# Mutating an antibody Fv against a clostridial nucleotide pyrophosphohydrolase

Target, a nucleotide pyrophosphohydrolase from Clostridia: MRTQEEIMQKVNYYKKKLADAMEEKEEFAGTSYPELDLIIFSLVDKLEALLWVLEIDLPEGDILDRIVGINH

Starting Fv, numbered sequentially along each chain: VH: QVQLQQSGAELVKPGASVKLSCKASGYNFTNFDMQWVKQRPGQGLEWIGEIWPRFRKTNYNQKFKGKATLTVDTSSSTAYMQLSSLTSEDSAVYYCANGQIGEFYWGQGTTLTVSS VL: DVVMTQTPLSLPVSLGDQASISCRSSQSVLVKKGFNALHWYLQKPGQSPKLLIYKASDRLSGVPDRFSGSGSGTDFTLKISRVEAEDLGVYFCSQSSRGTVTFGGGTKLEIK

Backbone model:
């Protein structure tokens, strides 16, 4: 079974990849790169699952604020 | 099948605000950006901005910052655009639009007339 | 801003002719991922615009193969190999390479 520390390392890995994907998305208005959107959704889904395992419950909406600390 | 149903035509006075709506159906509303585009005769098409409903993240054309405010209500699958401090330059047809893998959909447009 | 210039402004044709529409950008629309963020729309009279071609050359699902897009960097072309009545209307190019979208001024495809 993975330790809490190993799980958090994976969380930090996916947070970095998510931040990179979101920076890339800013190079496109959202009409031209739907494949990137699917990558971002996959990263968010993986992060939500790992945070659930860590017993970190997040409210609906504003996922970016909860995961990467971006306040809107 | 995907539909974007926009609110009806608006006639408003200068200085007022208006809130236009775009109701989506036939897909998962939160998964894809909603775009807004202005069309005036002789001025062509202008991109106003986009909102990503899942994250409520907005990206505006600098020209429309302060003029347009994009929001969503995910429970009703509806995107909104509020236009403030209306002038005759805001008279146009406004479209919402949504891109998906291999598909792209536009609403029918909402005509806004700003007149004294 | 990236300025998009379309030529011609009006393109009269006979049905069955080949049509060619040019779109030029003031700056390259090639993005870091290595594709050209240049798109083509058709707006028929009384209708909303519809996307035909994205990333310069990729046809949207359901778009006939008589439509083809080509070009790179700053120079792009939309070709229609055999114009049909349903193809008439105004064609717009757009770019999305720098976090904003700008449109060309349009090309009206019409019958001689």
């Amino acid at each position: 079974m993975r330790t809490q520390e190993e799980i958090m390392q994976k969380v930090n890995y996916y947070k970095k990849k998510l931040a990179d994907a979101m920076e890339e998305k800013e190079e496109f208005a959202g009409t031209s790169y739907p494949e990137l959107d699917l990558i971002i959704f996959s990263l968010v889904d993986k992060l939500e699952a790992l945070l659930w395992v860590l017993e970190i419950d997040l409210p609906e909406g504003d996922i970016l604020d909860r995961i990467v600390g971006i306040n809107h | 099948q995907v539909q974007l149903q926009q609110s009806g035509a608006e006639l408003v006075k200068p200085g007022a605000s208006v809130k236009l709506s775009c109701k989506a159906s036939g897909y998962n509303f939160t998964n894809f950006d909603m775009q807004w585009v202005k069309q005036r005769p002789g001025q062509g098409l202008e991109w106003i901005g986009e909102i990503w409903p899942r994250f409520r993240k907005t990206n505006y054309n600098q020209k429309f910052k302060g003029k347009a405010t994009l929001t969503v209500d995910t429970s009703s699958s509806t995107a909104y655009m509020q236009l403030s401090s209306l002038t005759s330059e805001d008279s146009a047809v406004y479209y919402c639009a949504n891109g998906q893998i291999g598909e792209f959909y536009w609403g029918q447009g909402t005509t806004l007339t700003v007149s004294s | 801003d990236v300025v998009m210039t379309q030529t011609p402004l009006s393109l009269p044709v006979s049905l069955g002719d080949q049509a060619s529409i040019s779109c030029r950008s003031s700056q390259s629309v090639l993005v870091k991922k290595g594709f050209n963020a240049l798109h083509w729309y058709l707006q028929k009279p009384g209708q909303s615009p519809k996307l035909l071609i994205y990333k310069a050359s990729d046809r949207l699902s359901g778009v006939p193969d008589r439509f083809s897009g080509s070009g790179s960097g700053t120079d792009f072309t939309l070709k229609i190999s055999r114009v049909e009545a349903e193809d008439l209307g105004v064609y717009f190019c757009s770019q999305s390479s720098r976090g904003t979208v700008t449109f060309g001024g349009g090309t009206k495809l019409e019958i001689k």

Every structure and outcome here comes from computational prediction, not laboratory measurement.

## Step 1: heavy-chain F55I, light-chain R98I

Predicted affinity fell with these mutations. In the parent, heavy-chain F55 lay against target I40, V44, I63 and L64, while light-chain R98 only grazed the target. The mutant could not be placed reliably, so its contacts offered no explanation.

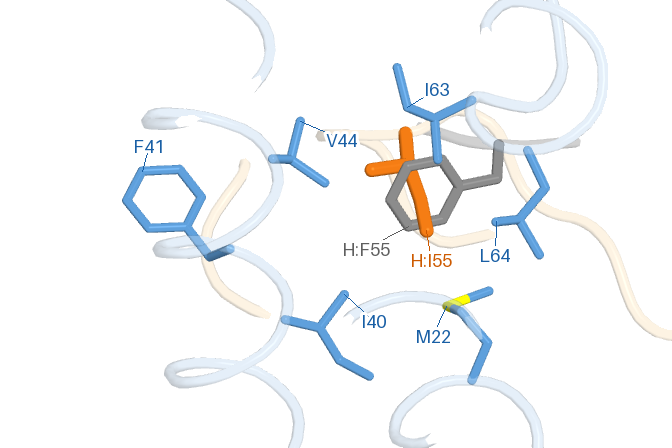
Heavy-chain F55I near target I40, V44, I63 and L64, with the old side chain gray, the new one orange and target residues blue. These views use one predicted model apiece and draw its polar contacts as dashes; a bond that most other predictions lack is treated as absent in the text.

## Step 2: heavy-chain N31W and W52H

Predicted affinity held steady, and the parent stayed. Heavy-chain H52 replaced the tryptophan's packing against target K25, D37, I40 and F41 with a hydrogen bond to D37, perhaps a fair exchange. Heavy-chain W31 lost the asparagine's contact with target F41.

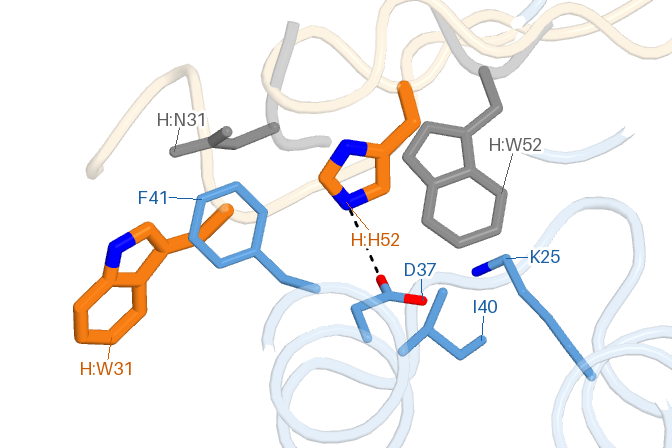
Heavy-chain W52H and N31W beside target K25, D37, I40 and F41.

## Step 3: heavy-chain F55L, light-chain G99D

This pair lowered predicted affinity, again leaving the binding geometry uncertain. The hydrophobic patch may prefer an aromatic ring at heavy-chain 55, although the light-chain aspartate could also have been repelled by target E26 and E27.

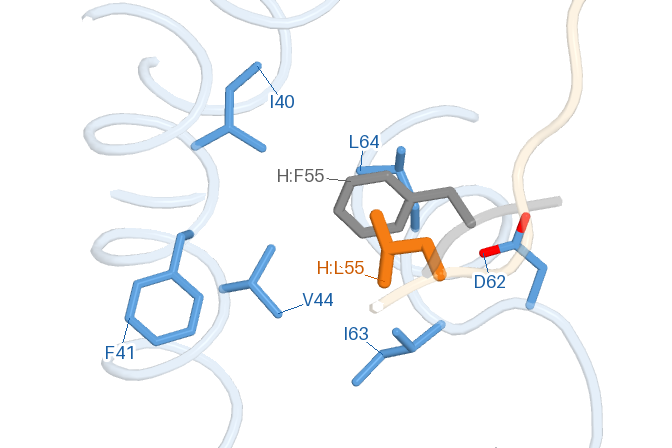
Heavy-chain F55L near target I40, V44, I63 and L64.

## Step 4: light-chain K32R and K55Y

Predicted affinity barely moved, so neither mutation was kept. Light-chain R32 added salt bridges to target E23 and E27, and light-chain Y55 reached target F28. Losses elsewhere, including the bridge from heavy-chain R54 to target E48, may have offset these gains.

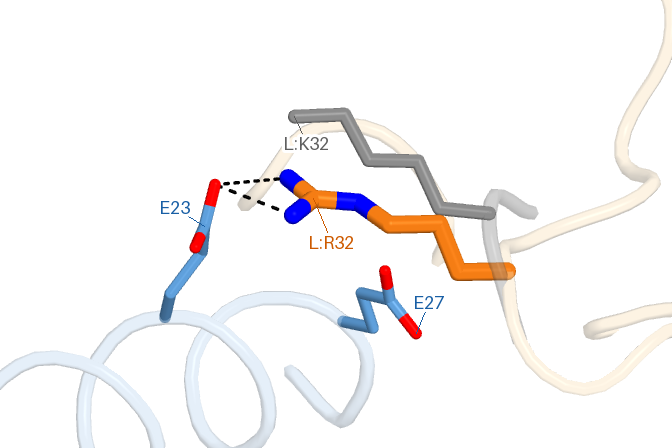
Light-chain K32R with target E23 and E27.

## Step 5: heavy-chain D33N, light-chain F35P and S97N

The three mutations left predicted affinity level and the parent in place. Heavy-chain N33 gave up a salt bridge to target K25 but escaped the like charge of target D37, effects that plausibly cancelled. Light-chain P35 lost the ring's packing against target F28 and Y33, and light-chain 97 remained peripheral.

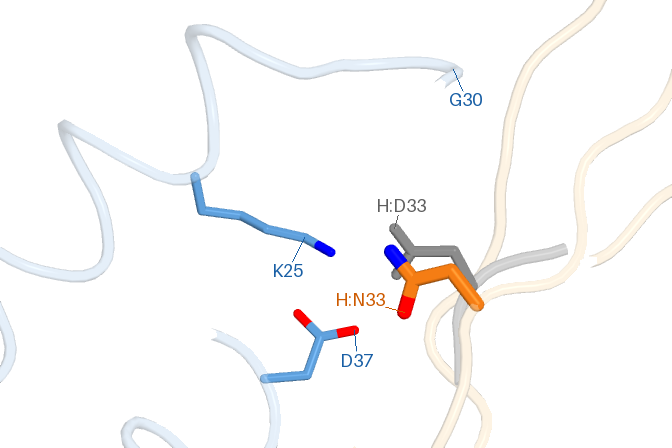
Heavy-chain D33N near target K25 and D37.

## Step 6: light-chain F35G and R98M

There was no appreciable change in predicted affinity, and the parent was retained. Light-chain M98 formed a backbone hydrogen bond with target E27. Light-chain F35 again looked dispensable, as did the salt bridge from light-chain K33 to target E24, which disappeared.

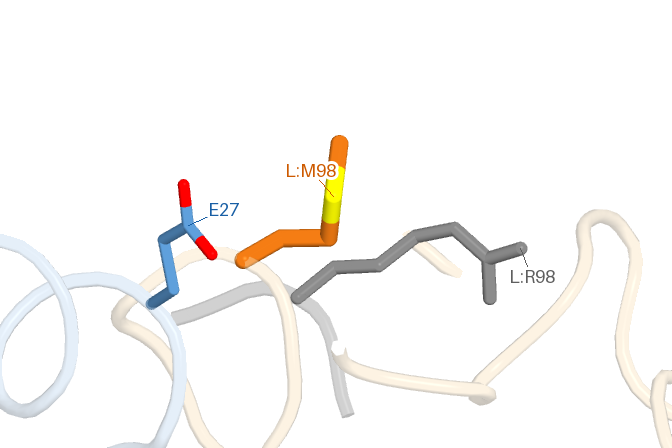
Light-chain R98M beside target E27.

## Step 7: heavy-chain I101M, light-chain S96G

Predicted affinity rose sharply, and this design became the parent. In CDR-H3, I101 had rested on target P34 and L38; M101 instead lay against target T31, and both it and heavy-chain G99 made backbone hydrogen bonds with target S32. In CDR-L3, G96 exchanged packing on target A29 for a backbone bond to it. Together, the mutations probably let both CDRs settle closer to the target's F28–Y33 loop.

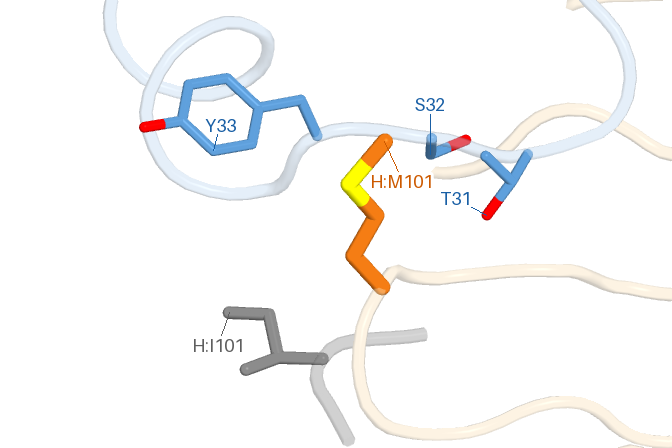
Heavy-chain I101M with target T31, S32 and Y33.

## Step 8: heavy-chain Q35H, light-chain K33A

Predicted affinity dropped below that of the new parent. Light-chain A33 lost the lysine's salt bridge to target E24 and its contact with Y33. Heavy-chain H35 scarcely reached target G30, and heavy-chain E50 and G99 lost hydrogen bonds to the target loop. Since the bridge had seemed expendable in step 6, the loosened loop was the likelier cause.

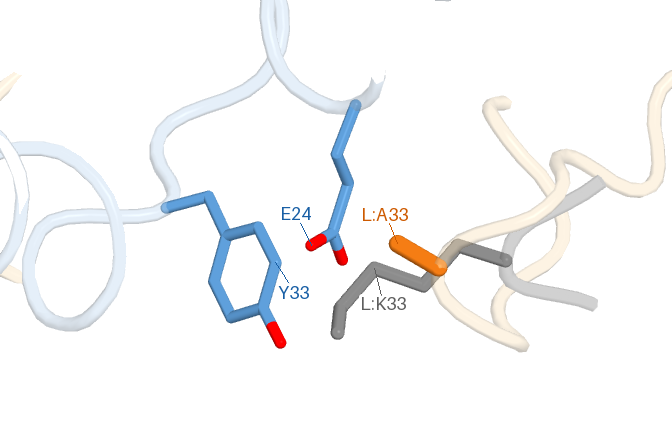
Light-chain K33A near target E24 and Y33.

## Step 9: heavy-chain W52F, G99L and M101L

A fall in predicted affinity followed. Heavy-chain F52 no longer reached target M22 or I40. Heavy-chain L99 added packing against target G30 and T31 but kept only part of the glycine's hydrogen bonding, while L101 lost the methionine's hold on target T31 and S32. Any of the three could have contributed.

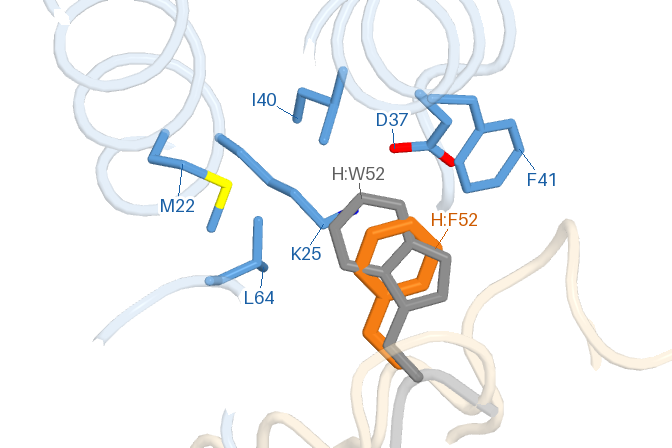
Heavy-chain W52F among target M22, K25, D37, I40 and F41.

## Step 10: heavy-chain W52L, light-chain G99Y

Here predicted affinity fell steeply. Heavy-chain L52 retained only target F41 from the tryptophan's broad footprint and, unlike histidine, could offer no side-chain hydrogen bond in return. Light-chain Y99 pressed against target E26 and E27 but lost the glycine's backbone bond to E27.

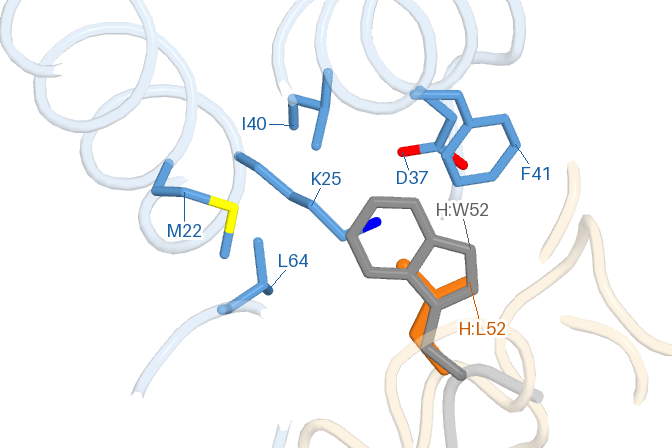
Heavy-chain W52L near target K25, D37, I40 and F41.

## Step 11: light-chain A37N and T100Y

These mutations raised predicted affinity and were carried forward. Light-chain A37 had made no stable contact, whereas N37 hydrogen-bonded to the backbone of target E27. Light-chain Y100, like the threonine, only brushed target A29. Heavy-chain Q35 gained a hydrogen bond to the target G30 backbone, and heavy-chain M101 reached target F28, suggesting a firmer grip on the loop.

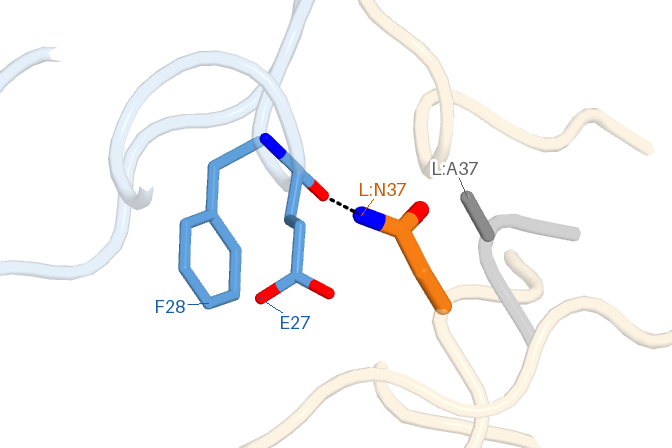
Light-chain A37N beside target E27 and F28.

## Step 12: heavy-chain F32Y, P53V and F104D

Predicted affinity rose again, giving a new parent. Heavy-chain Y32 packed against target S32, which also gained a backbone hydrogen bond with heavy-chain D33. Heavy-chain V53 made no lasting contact, and D104 gave up the phenylalanine's contact with target T31. Heavy-chain W52 shifted from target D37 and I40 toward E26 and L64. The added hold on S32 may have helped, though no mutation was tested alone.

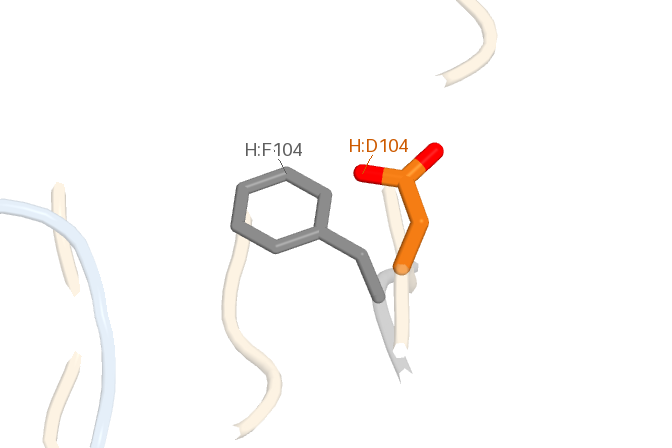
Heavy-chain F104D, with no target residue close enough to be drawn.

## Step 13: heavy-chain Y32F and M101I

Restoring these two starting residues reduced predicted affinity. Heavy-chain F32 hardly met target S32. Heavy-chain I101 moved from target F28 and T31 to S32 and Y33, and light-chain N37 lost its bond to target E27. At least one of the parent's two residues therefore seemed to matter.

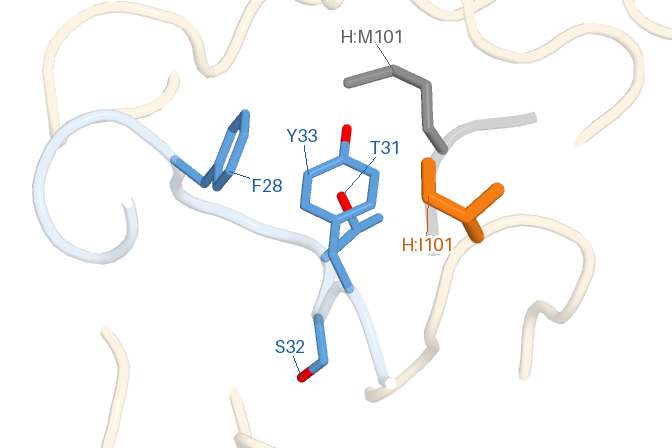
Heavy-chain M101I with target F28, T31, S32 and Y33.

## Step 14: heavy-chain Q35L and E50N, light-chain H39T

The fall in predicted affinity was large. Heavy-chain Q35 and E50 had both hydrogen-bonded to the backbone of target G30. Leucine's side chain cannot do so, and the shorter asparagine apparently fell short. Light-chain T39 lost only a glancing contact with target T31, making the G30 bonds the more probable cause.

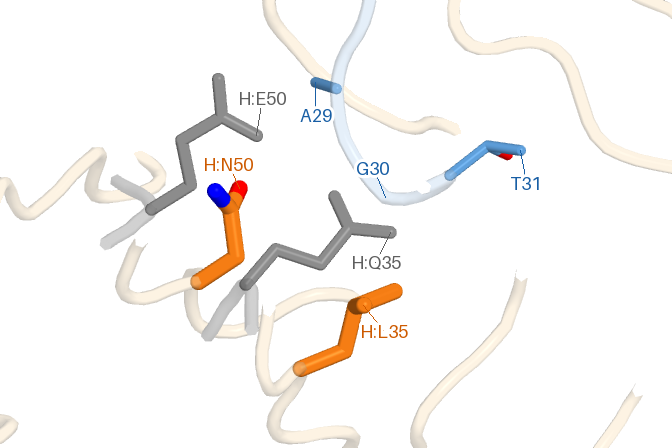
Heavy-chain E50N and Q35L near target A29, G30 and T31.

## Step 15: heavy-chain G99Y, light-chain G96V

Replacing both glycines sent predicted affinity far down. Heavy-chain Y99 packed against target T31, and light-chain V96 against target E27 and A29, but the glycines' backbone bonds to target S32 and A29 vanished. Side chains here probably held the main chains apart, consistent with steps 7 and 9.

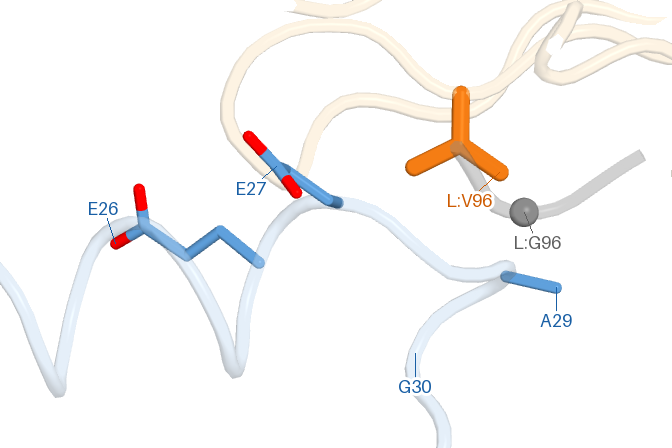
Light-chain G96V beside target E27 and A29.

## Step 16: heavy-chain D33Q, light-chain V31S and G99K

Predicted affinity fell markedly. Heavy-chain Q33 lost the salt bridge to target K25, although it still hydrogen-bonded to target S32. Asparagine had been tolerated there in an earlier parent, so length may have mattered more than charge. Light-chain S31 drew away from target E27, while light-chain K99 kept the backbone bond to target E26. The contacts did not single out a cause.

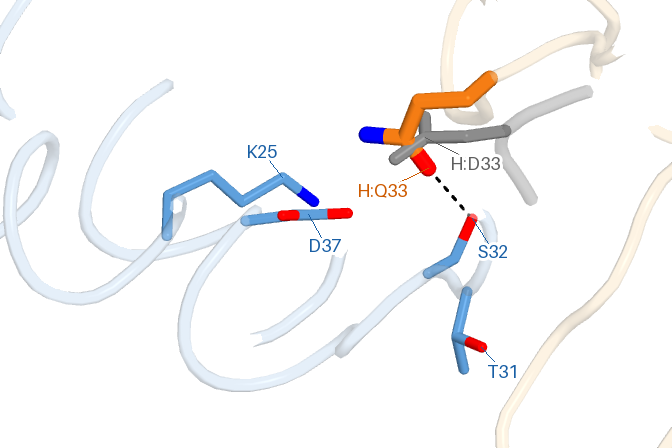
Heavy-chain D33Q near target K25, S32 and D37.

## What this target wants from a binder

The best design came from step 12 and included the mutations of steps 7 and 11. Its predicted affinity was far above that of the starting Fv.

Final Fv: VH: QVQLQQSGAELVKPGASVKLSCKASGYNFTNYDMQWVKQRPGQGLEWIGEIWVRFRKTNYNQKFKGKATLTVDTSSSTAYMQLSSLTSEDSAVYYCANGQMGEDYWGQGTTLTVSS VL: DVVMTQTPLSLPVSLGDQASISCRSSQSVLVKKGFNNLHWYLQKPGQSPKLLIYKASDRLSGVPDRFSGSGSGTDFTLKISRVEAEDLGVYFCSQGSRGYVTFGGGTKLEIK

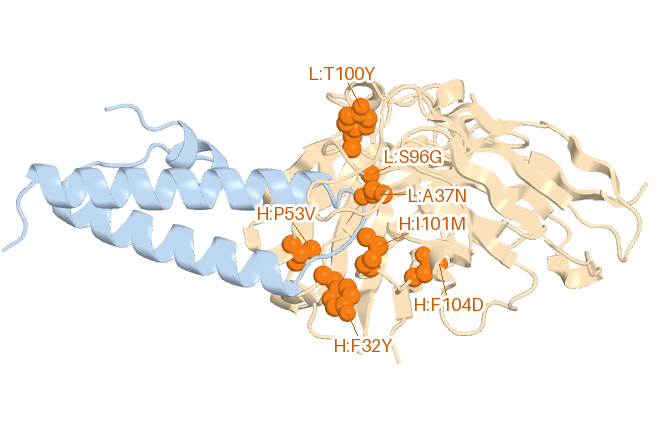
The final complex, with the target pale blue, the binder pale orange and side chains that differ from the start as orange spheres.

The predictions favored a close, hydrogen-bonded fit to the backbone of target E26–S32. That meant glycine at heavy-chain 99 and light-chain 96 and 99, with polar side chains able to reach the target's main chain: heavy-chain Q35 and E50 for G30, and light-chain N37 for E27. Heavy-chain M101 and Y32 packed along the same stretch, and a short polar residue suited heavy-chain 33.

Beside this loop, the models preferred aromatic rings: heavy-chain F55 against target I40, F41 and L64, and tryptophan, or possibly histidine, at heavy-chain 52. Extra salt bridges from light-chain 32 brought no net predicted gain.

Because mutations came in groups, these individual preferences remained inferences. The changes that the predictions most consistently argued against were adding side chains at the three glycines, removing the hydrogen-bond partners of target G30, and making heavy-chain 52 or 55 aliphatic.